# Antibody variants against a BRCT domain-containing protein

Target, a BRCT domain-containing protein: MIVGVQGTSSFDDYKVFLRAMGVALSGMPENDEYFYIYSAGPAKVNAMVMEFVNVSEKGMKSRGKKIKMYKVAPSWIAENFSEINYFAFLSKPSESNSKLVSEAQLNNVEVGIFKY

Starting Fv, with heavy (H:) and light (L:) chains each numbered sequentially: VH: QVQLVQSGAEVKKPGASVKVSCKASGYTFTDYSIHWVRQAPGQGLEWMGYIRPSKGITKYNEKFKGKATMTSDTSASTAYMELSSLRSDDTAVYYCARLARHEYQKESYWGQGTTVTVSS VL: DIVMTQSPSTLSASVGDRVTITCKASQSVDYWLAWYQQKPGKAPKLLISDATSLQSGVPSRFSGSGSGTEFTLTISSLQPDDFATYFCQQEYLAPYTFGQGTKLEIK

Folding the sequences together gives this model.
């Protein structure tokens, strides 16, 4: 399963981030061997993804699955939506959605919008 | 070793079209987008758009929409850019490039450039 | 579109000088900013990716800093080979706009 993630610079709620990861995991097929997260940042969101991967790696490995993070530009997400199963966008309630949200929808990629 | 080799210089009259080629080698062609960048004489660099060869997906800078058409031939590992209805202000060097935007793909690779001259 | 504004447009300097070129984005591009060097008749050469990552084979006198909307390319001790035009490019979102360029000239 390939997950794209982007947040805004003001987003800093790790509990909401974990909720986004939980939604992504609930969509993971039972027989899928890997859970890869392509994070478009910013730095705080990259740090949240890295912590999640580090904490989850042992449990995933014990189930015969691999979890991994890749840092990418948002432009990489836009160019590679055909490879992405789920896109999560994280922001405060008052913030506008990224262009990636609308582009994901145009490419028929499932989108989660997490505002807190 | 990654290389992008472009077709040679072109001299065209106003109203004609031109098709510039960009042959890729040293990597799996369908795994990366090819970007096109123009540089008018004495001017800066302008991003024109990209093509993703695996699905033929394109994105154009709105400035060049209707002027440029980007295609690819995956069997030849070659990207193309066609410029239509040429005007004198289309005179420029046109580059193809594979750009870095991934933490494990930090390198960019550029073609040598193709000079297109439009004169009457 | 994200507008990239470089300053100065032209910089005159001597061999051995410390030079600084700035690039400002009209909105945050996080750290997805590249610095290119271009010499006449040549394709641009990538010097720095991800705002701060020095490319293989690029001399250590080159450094990049910044994040968000403001970025700096620094040459700590200018060498004769460094006289060229420098461009920043944001790689955050399409269109992937370039700064207008900074021409670095011998004084």
């Amino acid at each position: 399963m390939i997950v794209g993630v982007q947040g805004t610079s003001s987003f800093d709620d790790y509990k909401v981030f974990l909720r986004a990861m939980g939604v992504a995991l609930s969509g993971m097929p039972e027989n899928d061997e890997y859970f890869y997260i392509y994070s478009a940042g910013p730095a705080k969101v990259n740090a949240m993804v890295m912590e999640f991967v580090n904490v989850s790696e042992k449990g995933m490995k014990s189930r015969g699955k691999k979890i991994k993070m890749y840092k990418v530009a948002p432009s990489w997400i836009a160019e590679n939506f055909s490879e992405i199963n789920y896109f999560a966008f994280l922001s405060k309630p008052s913030e506008s959605n990224s262009k990636l949200v609308s582009e994901a929808q145009l490419n028929n990629v499932e989108v989660g919008i997490f505002k807190y | 070793q990654v290389q992008l080799v472009q077709s040679g210089a072109e001299v065209k009259k106003p109203g004609a079209s031109v098709k510039v080629s960009c042959k890729a080698s040293g990597y799996t062609f369908t795994d990366y987008s090819i970007h096109w960048v123009r540089q008018a004489p004495g001017q800066g660099l302008e991003w024109m758009g990209y093509i993703r060869p695996s699905k033929g997906i394109t994105k154009y800078n709105e400035k060049f929409k209707g002027k440029a058409t980007m295609t690819s031939d995956t069997s030849a590992s070659t990207a193309y850019m066609e410029l239509s209805s040429l005007r004198s202000d289309d005179t420029a060097v046109y580059y193809c490039a594979r750009l870095a935007r991934h933490e494990y793909q930090k390198e960019s690779y550029w073609g040598q450039g193709t000079t297109v001259t439009v004169s009457s | 579109d994200i507008v990239m504004t470089q300053s100065p447009s032209t910089l005159s300097a001597s061999v051995g000088d410390r030079v600084t070129i700035t690039c400002k984005a009209s909105q945050s591009v996080d750290y997805w900013l590249a610095w290119y060097q271009q010499k006449p008749g040549k394709a641009p050469k990538l010097l720095i990716s991800d705002a701060t990552s020095l490319q293989s084979g690029v001399p250590s006198r080159f450094s990049g800093s910044g994040s968000g909307t403001e970025f700096t390319l620094t040459i700590s001790s200018l060498q004769p080979d460094d006289f060229a035009t420098y461009f920043c490019q944001q790689e955050y979102l399409a269109p992937y706009t370039f700064g207008q360029g900074t021409k670095l000239e011998i004084k």

Every structure and every effect on binding here was computed from a prediction of the interface, and none was measured.

## CDR side chains along target Tyr70 to Glu83

The first design carried H:R52Y in CDR-H2, and computed binding went down. H:Arg52 had hydrogen-bonded to target Asn80, Ser82 and the backbone of Glu79, and formed a salt bridge with target Glu83. The variant could not be placed reliably, so its contacts were unknown. Tyrosine probably could not replace a charged group that donates hydrogen bonds in several directions.

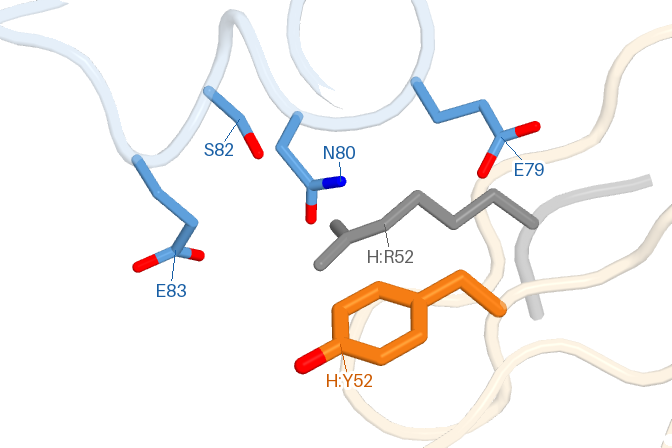
H:R52Y is shown with the old side chain in gray, the new one in orange, and target Glu79, Asn80, Ser82 and Glu83 in blue. Here and below, any dashes link polar atoms that lie close in one sampled model; the text goes by what most predictions agree on, which may be fewer bonds.

L:Y92H, in CDR-L3 of the starting design, was expected to hurt binding. L:Tyr92 had rested against target Pro74 while its backbone bonded to that of target Ser75. No dependable pose emerged with histidine. Aromatic rings stack well on proline, and the smaller, more polar imidazole may have been a poorer partner.

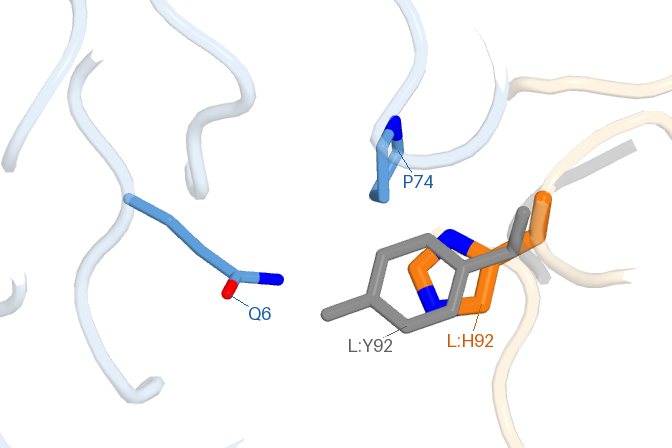
L:Y92H is shown with target Gln6 and Pro74.

With H:H102Y in CDR-H3, computed binding fell below that of the start. H:His102 had nestled against target Tyr70, Val72 and Trp76. A larger side chain may not have fitted there, though the modelled complex was too uncertain to show it.

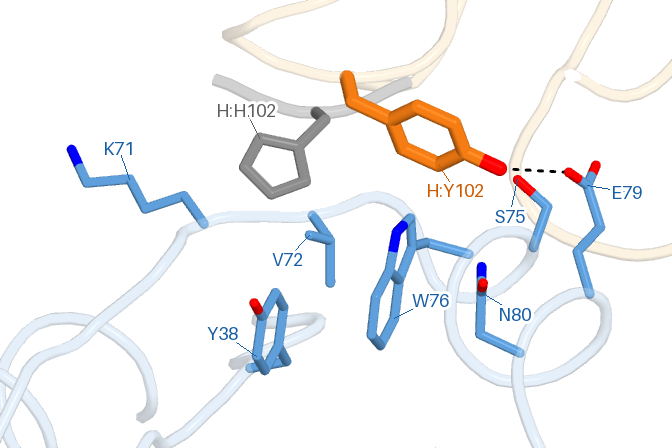
H:H102Y is shown among target residues including Lys71, Val72 and Trp76.

The CDR-L1 mutation L:W32R lowered computed binding. L:Trp32 had lain along target Lys71, Val72, Ala73 and Pro74, and the arginine variant had no well-defined position. A flexible cation was presumably a poor substitute for a broad ring on this largely nonpolar stretch beside a lysine.

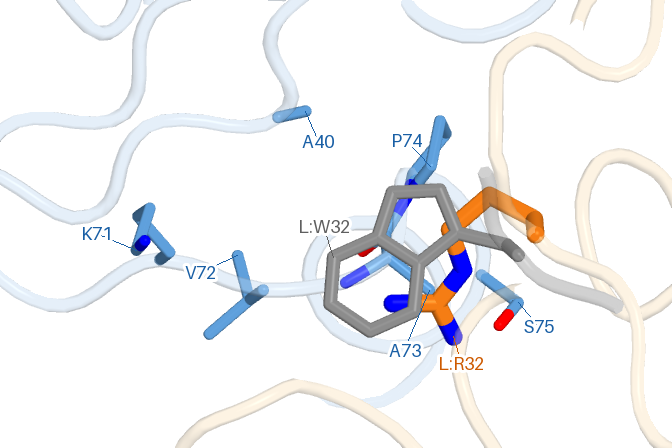
L:W32R is laid onto the earlier pose, beside target Ala40 and Lys71 through Ser75.

At the same position, L:W32M was expected to hurt relative to the start. Its contacts could not be read with confidence either. Since methionine is hydrophobic and uncharged, the two substitutions together suggested that the size and flatness of the indole mattered.

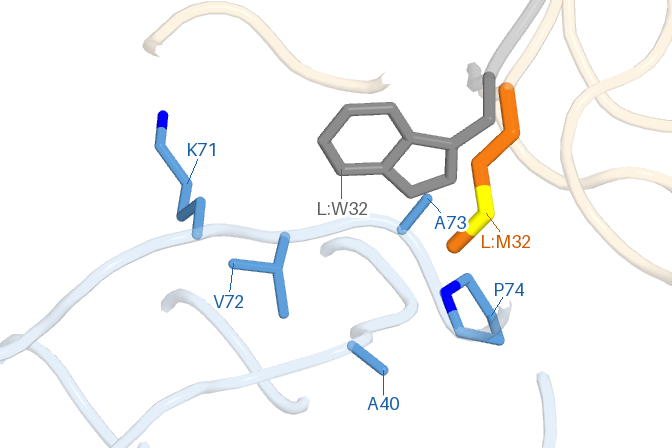
L:W32M is laid onto the earlier pose, beside target Ala40 and Lys71 through Pro74.

The next design combined H:R101G + L:Y96F, and computed binding dropped. H:Arg101 had made a backbone hydrogen bond with target Ala73, a hydrogen bond to Ser75 and a salt bridge with Glu79. L:Tyr96, in CDR-L3, had leaned on target Ser75 and bonded to the same glutamate. Removing these partners of the carboxylate, or loosening CDR-H3 with glycine, could have been responsible. The pose was unreliable and the two mutations could not be separated.

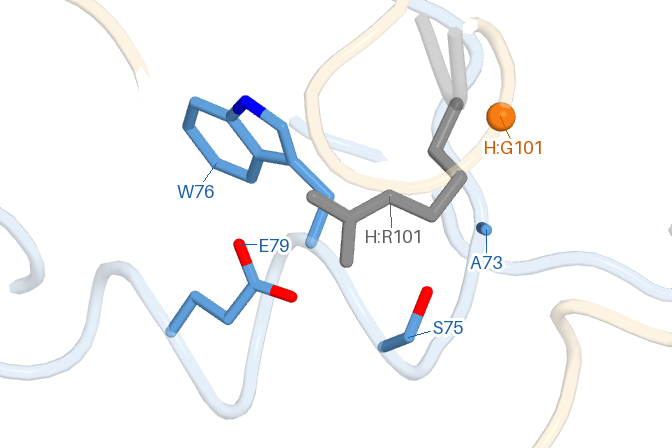
H:R101G is laid onto the earlier pose, with target Ala73, Ser75, Trp76 and Glu79.

## CDR-L3 and CDR-H3 at the target's helix and strand

L:Y92R sent computed binding down, leaving the start as the best design so far. The mutation removed the ring that had covered target Pro74, and no trustworthy placement was found. As with histidine, the likely cost was a poorer fit against the proline.

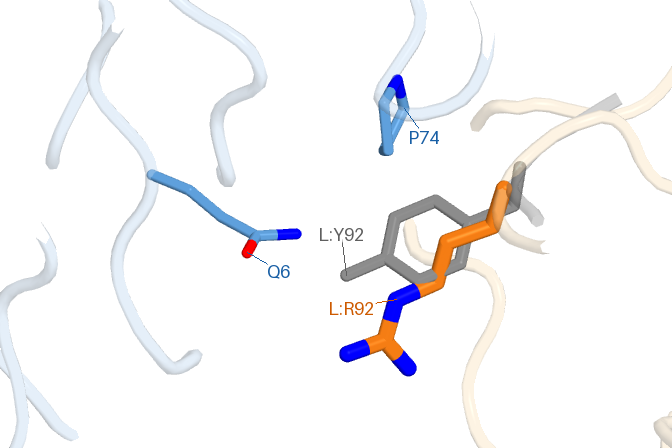
L:Y92R is shown with target Gln6 and Pro74.

With L:A94H in CDR-L3, computed binding went up sharply. L:Ala94 had only grazed target Lys99, whereas histidine settled against target Ser75 near the start of a helix. L:Tyr96 also gained a hydrogen bond to that serine. The larger side chain probably filled unused space, outweighing the loss of a backbone-to-backbone bond between H:Glu103 and target Lys71 and of a bond between L:Tyr31 and target Asn46. This became the best design so far.

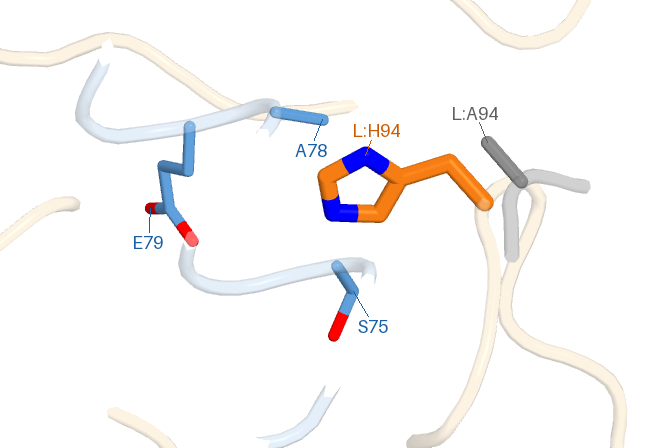
L:A94H is shown with target Ser75, Ala78 and Glu79.

Adding H:R101L + H:E103W to CDR-H3 of that design was expected to hurt. H:Arg101, which by then lay against target Trp76 and bonded to Asn80, gave way to a leucine that scarcely reached Trp76 and Glu79. H:Glu103 had touched target Lys71 and bonded to its backbone. Tryptophan instead sat on target Tyr70, and H:Tyr104 lost its own contact with that ring. Lost hydrogen bonds or competition for Tyr70 may have been the cause, but neither mutation could be blamed alone. Both were dropped.

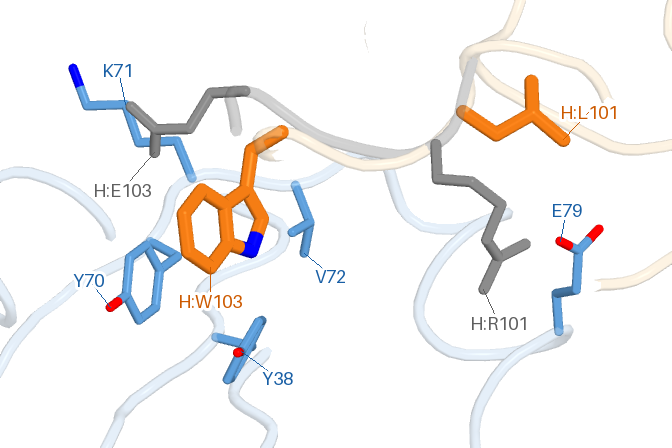
H:R101L + H:E103W is shown with the old binder laid onto the new pose, near target Tyr38, Tyr70, Lys71, Val72 and Glu79.

Computed binding rose when H:E103P was added to the L:A94H design. Proline gave up the glutamate's hydrogen bond to the backbone of target Lys71 and only brushed Lys71 and Val72. Elsewhere, H:His35 gained a bond to target Glu79, while H:Arg52 lost its bond to that residue's backbone. These contacts did not readily explain the gain, though proline may have stiffened the loop in a suitable shape. The mutation was carried forward.

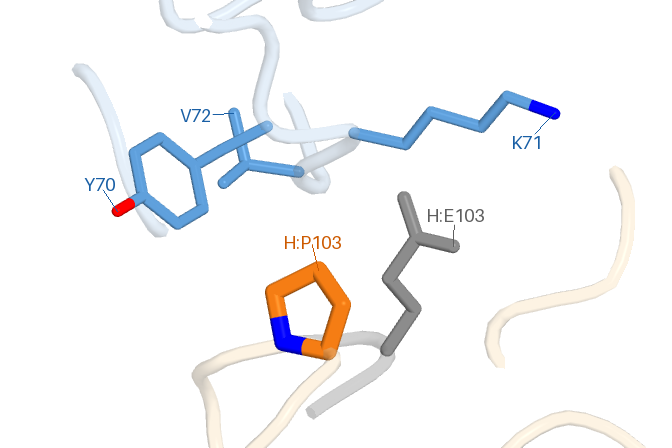
H:E103P is shown with target Tyr70, Lys71 and Val72.

## Around target Ser75 and Glu79

The pair H:S33L + L:E91S, in CDR-H1 and CDR-L3, raised computed binding far above the best design so far. H:Leu33 kept the serine's contact with target Glu79 but not its hydrogen bond. L:Ser91 bonded to target Ser75 through its backbone, just as the glutamate had. New hydrogen bonds joined L:His94 to target Glu79, H:Arg52 to that residue's backbone, and H:His102 to the backbone of target Lys71. Lost were the bonds from H:His35 to target Glu79 and from L:Tyr96 to target Ser75, along with the salt bridge from H:Arg52 to target Glu83. Leucine may have fitted more snugly, and serine may have relieved an unfavorable charge near an acidic helix, but neither was tried alone. Both were kept.

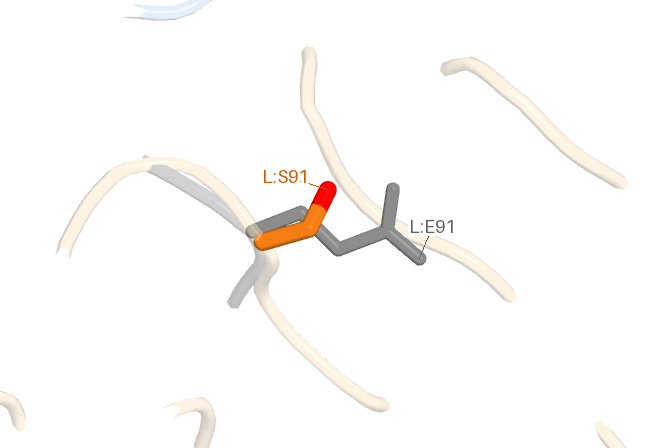
L:E91S is shown with no target residue close enough to be drawn.

On this background, H:R101S left computed binding about level. Arginine had rested on target Ser75 and Trp76, bonded to the serine and formed a salt bridge with Glu79. Serine made only faint contact with target Trp76 and Glu79. Neighbors may have compensated, since H:Tyr104 now reached target Trp76 and L:Tyr96 both touched and bonded to target Ser75. The arginine was retained.

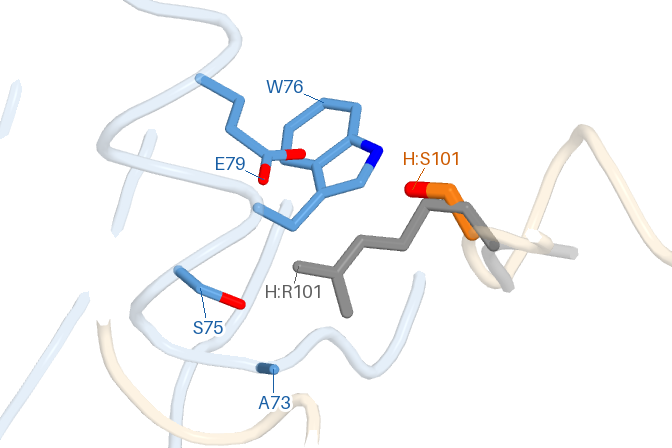
H:R101S is shown with target Ala73, Ser75, Trp76 and Glu79.

With L:Y92M, computed binding fell steeply from the best design so far. L:Tyr92 had still covered target Pro74 and held Ser75 through backbone hydrogen bonds, whereas the methionine variant had no credible pose. Histidine, arginine and methionine can all offer the same backbone groups, so their shared decline pointed to the tyrosine side chain, which may also have held the backbone in place.

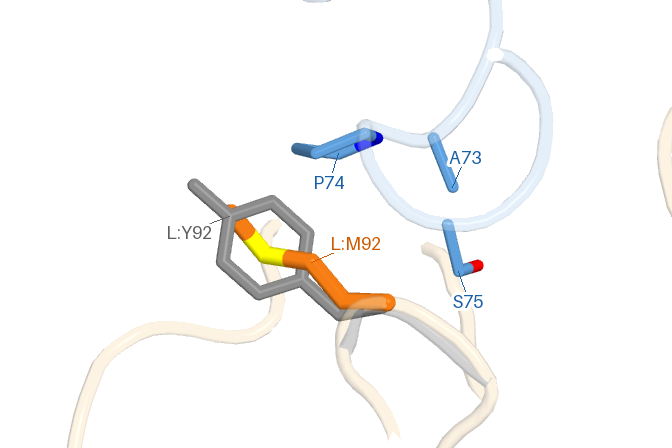
L:Y92M is laid onto the earlier pose, beside target Ala73, Pro74 and Ser75.

L:Y96H was expected to make little difference. The tyrosine's hydrogen bond to target Glu79 disappeared, and the shorter histidine only skimmed Ser75 and Glu79. That bond may have been dispensable because the carboxylate had other partners in H:Arg101 and L:His94. The mutation was not kept.

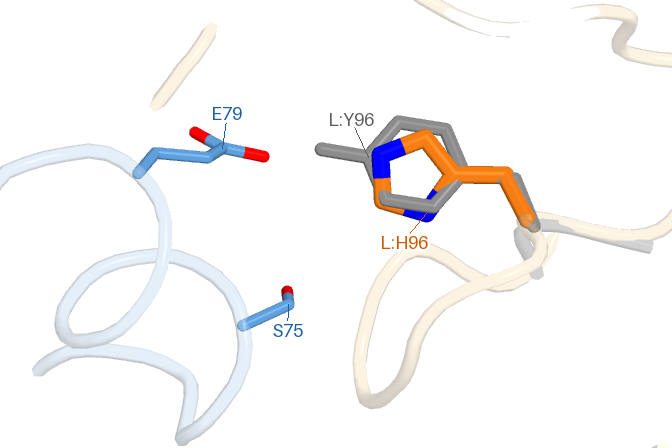
L:Y96H is shown with target Ser75 and Glu79.

## The whole interface

The best design overall carried H:S33L + H:E103P + L:E91S + L:A94H, with a confidently modelled interface and computed binding far above the start.

Its sequence: VH: QVQLVQSGAEVKKPGASVKVSCKASGYTFTDYLIHWVRQAPGQGLEWMGYIRPSKGITKYNEKFKGKATMTSDTSASTAYMELSSLRSDDTAVYYCARLARHPYQKESYWGQGTTVTVSS VL: DIVMTQSPSTLSASVGDRVTITCKASQSVDYWLAWYQQKPGKAPKLLISDATSLQSGVPSRFSGSGSGTEFTLTISSLQPDDFATYFCQQSYLHPYTFGQGTKLEIK

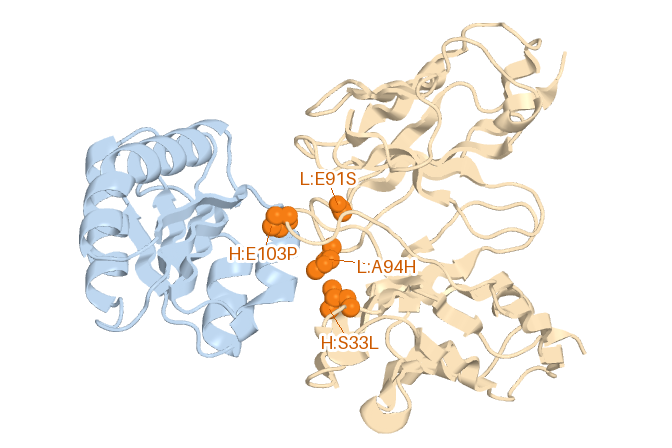
The final complex is shown with the target in pale blue, the binder in pale orange, and the side chains that differ from the start as orange spheres.

The predictions favored a binder that covered target Lys71 through Pro74 with large aromatic side chains, L:Trp32 along the stretch and L:Tyr92 on the proline, while the CDR-L3 backbone bonded to target Ser75. Along the helix, they favored histidine at L:94 against target Ser75 and Glu79, and arginine at H:52 donating hydrogen bonds to Asn80 and the Glu79 backbone. Proline was preferred to glutamate at H:103, and leucine at H:33 with serine at L:91 was favored as a pair.

In the best design, H:Arg101 and L:Tyr96 each tolerated a smaller polar residue, although earlier double mutations involving them had lowered computed binding. The changes to avoid, by these predictions, were trading the rings at L:32 and L:92 for flexible, charged or smaller side chains, and placing tyrosine at H:52 or H:102.